Q: The target is the C-terminal part of a ModE repressor domain protein from Campylobacterales, and the binder is an antibody Fv.

Target sequence: MVVKVKTWIEDDSEHLIFGGGKTQVLELIDETGSISEASKKVGMNYKKAWTHIKILQEYIEDDLVVVNKGRESGGTTLTPKAKELILKYKQLEAEVKAYSTKRFQEIFIADGNVIHCTKDKQDV

Starting design: VH: QVQLVQSGAEVKKPGASVKVSCKAFGYTSTWYRIHWVRQAPGQGLEWVGWIRMNSGKTNYAQKFQGRVTMTRDTSISTAYMELSRLRSDDTAVYYCARQDAENGFLLIWGQGTMVTVSS VL: DIQMTQSPSSVSASVGDRVTIACRASESIDFHVNWYQQRPGKAPQLLIYAADDLQSGVPSRFSGSGSGTDFTLTINSLQPEDFATYYCQQIFRDPYTFGGGTKLEIK

The two are predicted to dock like this:
Amino acid sequence: MVVKVKTWIEDDSEHLIFGGGKTQVLELIDETGSISEASKKVGMNYKKAWTHIKILQEYIEDDLVVVNKGRESGGTTLTPKAKELILKYKQLEAEVKAYSTKRFQEIFIADGNVIHCTKDKQDV
Amino acid sequence: QVQLVQSGAEVKKPGASVKVSCKAFGYTSTWYRIHWVRQAPGQGLEWVGWIRMNSGKTNYAQKFQGRVTMTRDTSISTAYMELSRLRSDDTAVYYCARQDAENGFLLIWGQGTMVTVSS
Amino acid sequence: DIQMTQSPSSVSASVGDRVTIACRASESIDFHVNWYQQRPGKAPQLLIYAADDLQSGVPSRFSGSGSGTDFTLTINSLQPEDFATYYCQQIFRDPYTFGGGTKLEIK
């Protein structure tokens, strides 16, 4: 059995601010140098992807991307703040998963077992 | 439904100050900006500034720097705009509007507050 | 500051006409333009966002186009309720400036 966890951050009115999807878009911008390419890879409309980044920057009151103009130097790069945000979100996600996995083992499997492990048993 | 309800009309003399309120109903978030936009009689829309409800951070149009102060009280979901050293050309309807959390546009507007500055 | 120049300042038209309103930004703003309708004595109402996306509940006779610096609002087959003032607004960068407005009047 495997515990699965999904985390995201909302405002007080349950509007999504930040989660796995936006983190993935930012990572793909870092990888490709392009908001357009990142949006294609996640199946998101370019204008929607760009607008979501702009609004996230306004919420955090800092820049996450730098758009460089020019034929040979054009493209989009992540700021140090964006790279920090990605790392912190991934740390949060990993720690919550690890804790949930441990607690599932302790609560459901080890003491006061509610779930019986059957992986090495014949049908009895 | 989200609504913005503004305080009533004000009549002021030159040199006075005015404080307009904008109360949000049907929405409990503090992670949004309230924009203030004014319109003098027969004129177009003029952006005054915004306040972010959660942090109290503000940004003012250069024209109003030093005369405008925007504050908020999150416990009652209310934003305020105070304009000091009033002049006759500050006579206008003052609107508050909430910036959309997803798309950044101004969808929900208050009804407007008429501020008249006359001697 | 990004200046938004709107033209014409007024237009006279008849019910059923097609009307085009232009908005030019002083620098490139990609697609970060909104269009608002304001009826006399009322707060503005959003029509178009992101240059060409129609807000929910807005009639399909309204359309937006453009990118970069040149933007257009088009009203196909004017209705009596469309006689109002129209504003563009950029939201690319603070301050979020408006165009000067276009008053649409019945001929």

Where do they meet?

A: On a mostly helical patch. The antibody's light chain (LC) faces target Y46, K47, W50 and K54, while its heavy chain (HC) faces target H15, E58, Y59 and E61. Numbering is sequential along each chain. All structures and binding effects here are computed, and confirming them would take experiments.

Q: What happens in the first trial, N to Y at HC position 103?

A: The variant is far inferior by the score, so the start remains the working design. HC N103, in CDR-H3, only grazes target T51 and I55, and with tyrosine the antibody cannot be placed reliably. The large ring may not fit here.

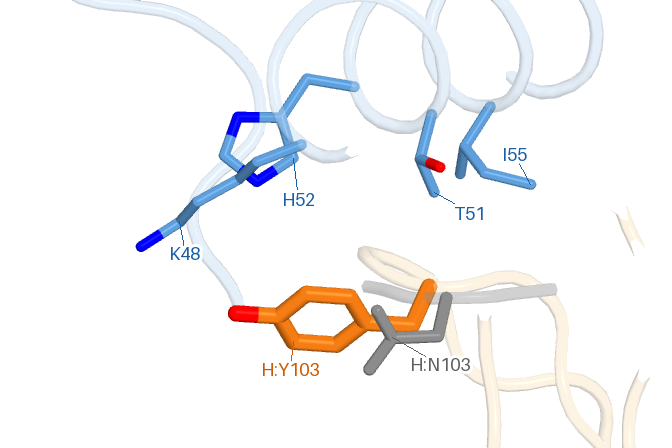
N to Y at HC position 103, with the old side chain gray, the new one orange and target K48, T51, H52 and I55 blue. Throughout, dashed lines are the polar contacts of just the one model drawn; the text follows the consensus of the predictions, so the two can differ.

Q: And E to D at HC position 102?

A: Predicted binding is essentially unchanged, and glutamate stays. HC E102 rests against target H52, whereas the shorter aspartate only brushes target H15, L16, T51, H52 and I55. That packing therefore seems to contribute little.

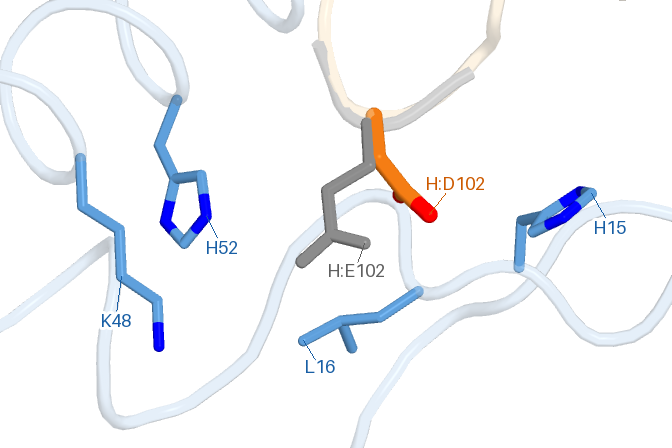
E to D at HC position 102, with target H15, L16, K48 and H52.

Q: What about N to D at HC position 103?

A: Predicted binding is improved, and this becomes the working design. The faint contacts with target T51 and I55 give way to no steady contact. Elsewhere, HC R52 gains a salt bridge to target E58, HC N54 a hydrogen bond to target E61, and HC E102 packing against target H15. HC S29 loses contacts with target D11 and S13, and HC W31 leaves target D11. Aspartate adds charge without bulk and may act indirectly, by shifting how the antibody sits.

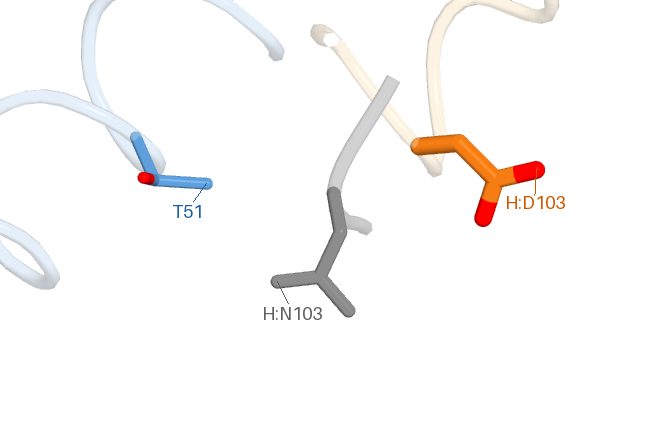
N to D at HC position 103, with target T51.

Q: How does E to Y at HC position 102 fare?

A: It is expected to enhance affinity and is carried forward. In the working design, the glutamate lies against target H15 and Y59; tyrosine keeps only the histidine contact. An aromatic ring may suit that histidine, or removing a charge beside HC D103 may help, but the contacts do not settle it.

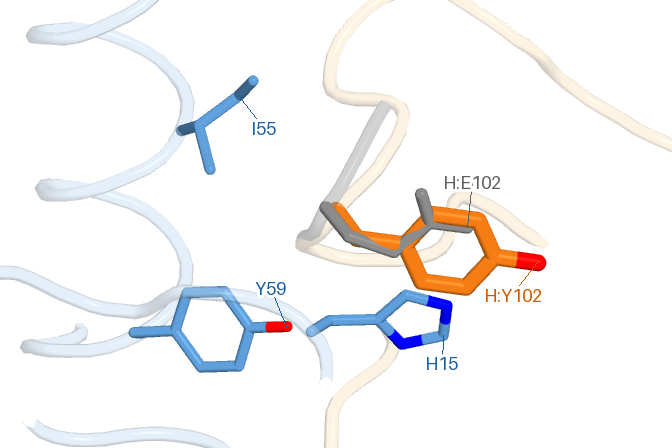
E to Y at HC position 102, with target H15, I55 and Y59.

Q: What of G to P at HC position 104 with F to Y at HC position 105?

A: The pair is predicted to stabilize the complex, and both join the working design. Glycine scarcely reaches target K54 and I55, while proline packs against them. Either ring at HC position 105 sits on target T51 and K54. Proline plausibly adds nonpolar surface and stiffens CDR-H3, though this trial cannot assign the gain to either substitution.

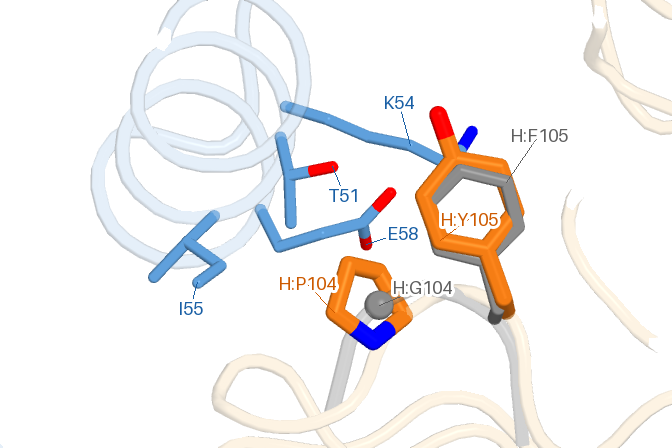
G to P at HC position 104 and F to Y at HC position 105, with target T51, K54, I55 and E58.

Q: In CDR-L1, what does H to F at LC position 32 do?

A: Predicted binding is sharply reduced, so histidine stays. Phenylalanine keeps the contact with target W50 and adds target K54. HC W31 regains target D11, and HC R52 forms a salt bridge to target E61. However, HC A101 loses its packing on target E58, and HC P104 on target K54 and I55. The larger, nonpolar ring may displace CDR-H3.

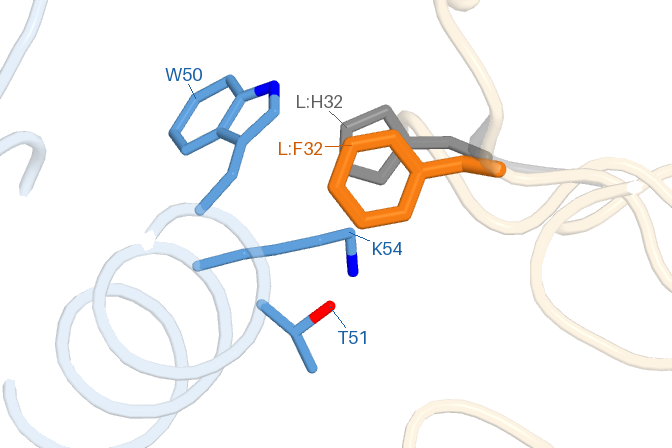
H to F at LC position 32, with target W50, T51 and K54.

Q: And R to Q at HC position 52 together with D to R at LC position 53?

A: They are predicted to destabilize the complex greatly and are dropped. HC R52 bonds to both the backbone and the carboxylate of target E58 and leans on target E61, while LC D53 pairs with target K47. The variant has no dependable modelled arrangement. Losing charge complementarity on both chains is a likely cause, with each substitution's share unknown.

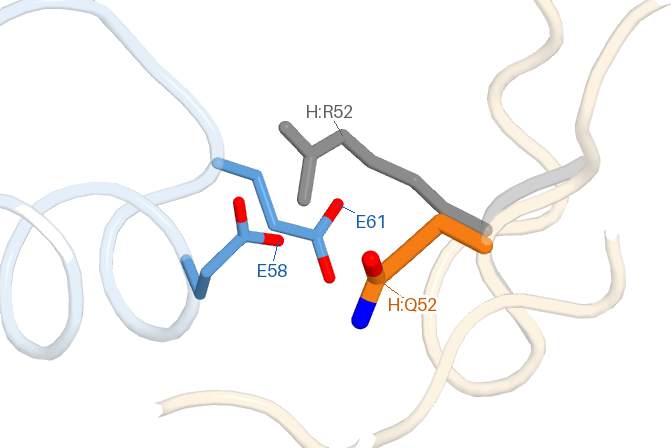
R to Q at HC position 52, laid onto the earlier design's pose, with target E58 and E61.

Q: What follows from I to V at LC position 91?

A: Predicted binding is about the same, and isoleucine is retained. Both residues hydrogen-bond to target K54 through the backbone, which probably explains why trimming the side chain matters little. LC Y96 gains a hydrogen bond to the same lysine without evident benefit.

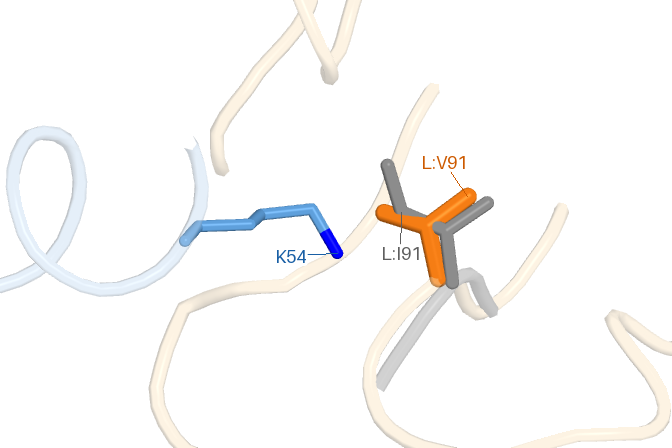
I to V at LC position 91, with target K54.

Q: How about A to P at HC position 101 with Y to F at HC position 105?

A: This variant is far inferior by the score and is set aside. Proline preserves alanine's contacts with target E58 and Y59, but HC position 105 loses its hold on target T51 and K54. HC P104 also comes away from target K54 and I55, and LC F92 from target W50, although HC Y102 gains target I55. Another proline may reshape the loop, or the missing hydroxyl may matter.

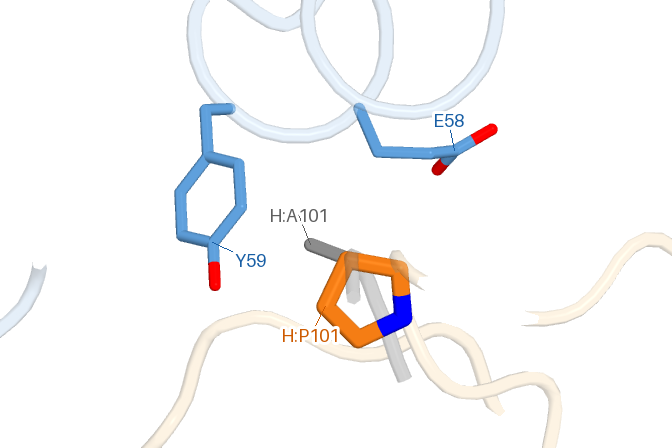
A to P at HC position 101, with target E58 and Y59.

Q: In CDR-H2, what about K to Y at HC position 57?

A: It is expected to reduce affinity greatly, so lysine stays. HC K57 only skims target E61 in the working design, yet the variant yields no trustworthy placement. So slight a contact hardly explains the loss; removing positive charge near an acidic patch or adding bulk might contribute.

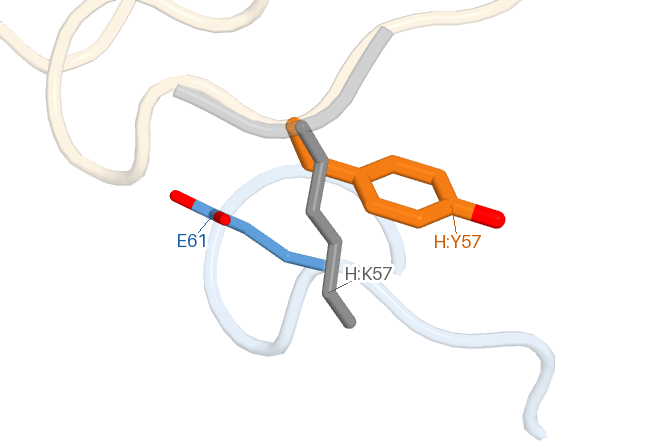
K to Y at HC position 57, laid onto the earlier design's pose, with target E61.

Q: What comes of R to N at HC position 52 with Y to E at HC position 105?

A: Predicted binding is greatly reduced, and neither is kept. No reliable complex emerges. Asparagine cannot reproduce arginine's salt bridge to target E58, and glutamate lacks the ring that covers target T51 and K54. Either loss, or both, could be responsible.

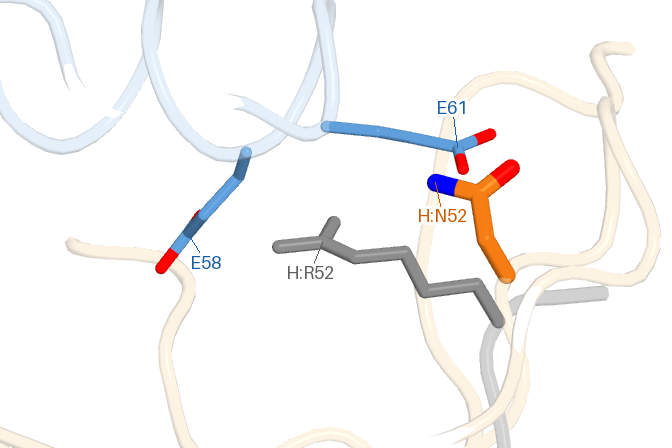
R to N at HC position 52, with target E58 and E61.

Q: And Y to M at HC position 102 with F to D at LC position 31?

A: The pair is predicted to destabilize the complex severely, and the working design stands. HC Y102 meets target H15, and LC F31 nestles against target Y46, K47 and W50. The new contacts are too uncertain to describe. A carboxylate in that largely aromatic patch is plausibly costly, but the methionine may contribute too.

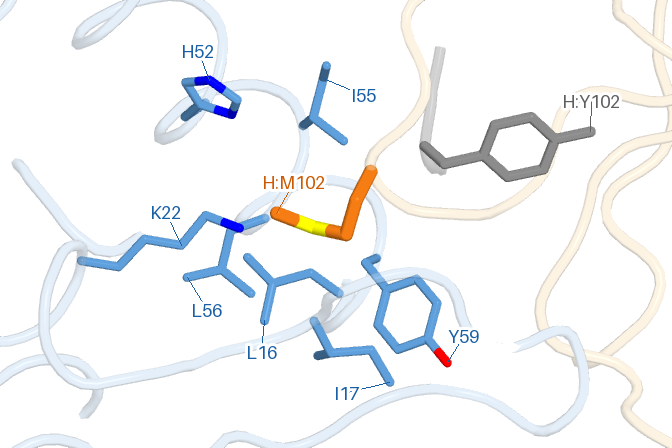
Y to M at HC position 102, with target residues including L16, I17, H52, I55 and Y59.

Q: What about E to I at LC position 27 with I to V at LC position 91?

A: The variant is roughly level by the score and is not adopted. LC E27's salt bridge to target K69 disappears with nothing replacing it. LC V91 keeps the backbone bond to target K54, and LC Y96 again bonds to that lysine. Since valine alone is also neutral, the salt bridge appears dispensable.

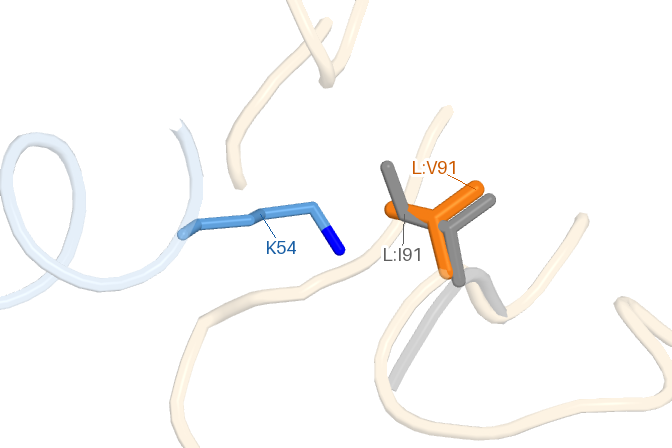
I to V at LC position 91, with target K54.

Q: And F to N at LC position 92 with Y to V at LC position 96?

A: They are expected to reduce affinity and are left out. LC F92 packs against target W50 and V67, whereas asparagine merely grazes target K54. Valine loses LC Y96's faint contact with that lysine. Lost aromatic packing is a reasonable explanation, though neither substitution is tested alone.

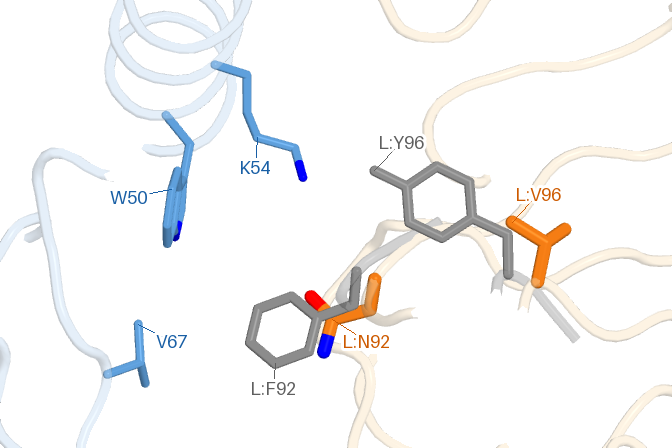
F to N at LC position 92 and Y to V at LC position 96, with target W50, K54 and V67.

Q: Which design ranks highest overall?

A: The one carrying HC Y102, D103, P104 and Y105. It is far superior to the start by the score, with moderate confidence in its predicted interface.

Its sequence: VH: QVQLVQSGAEVKKPGASVKVSCKAFGYTSTWYRIHWVRQAPGQGLEWVGWIRMNSGKTNYAQKFQGRVTMTRDTSISTAYMELSRLRSDDTAVYYCARQDAYDPYLLIWGQGTMVTVSS VL: DIQMTQSPSSVSASVGDRVTIACRASESIDFHVNWYQQRPGKAPQLLIYAADDLQSGVPSRFSGSGSGTDFTLTINSLQPEDFATYYCQQIFRDPYTFGGGTKLEIK

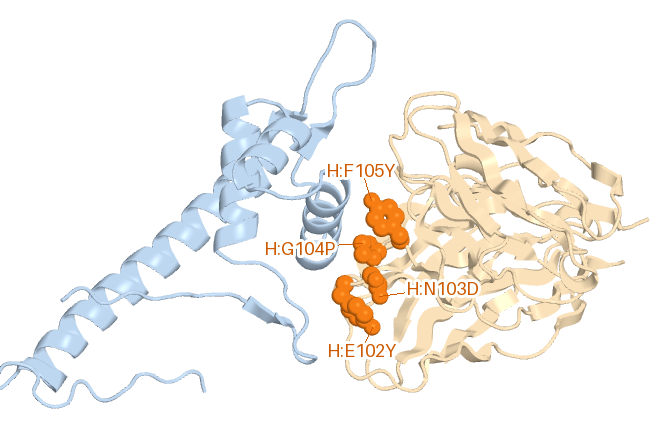
The whole final complex, with the target pale blue, the binder pale orange and side chains that differ from the start as orange spheres.

Q: What does this target want from a binder?

A: The predictions favor matched charges around a packed center. HC R33 and R52 supply positive charge for target E58, polar HC N54 and S55 hydrogen-bond to target E61, and acidic LC D52 and D53 meet target K47. Aromatic LC F31 and F92 cover the surface around target W50. In CDR-H3, they favor HC Y102 against target H15, a small acidic residue at HC position 103, and HC P104 with Y105 over target T51, K54 and I55.

They disfavor tyrosine at HC positions 57 or 103 and phenylalanine at LC position 32. Paired substitutions also argue, less specifically, against removing HC R52, reversing the charge facing target K47, stripping interface aromatics or putting proline at HC position 101.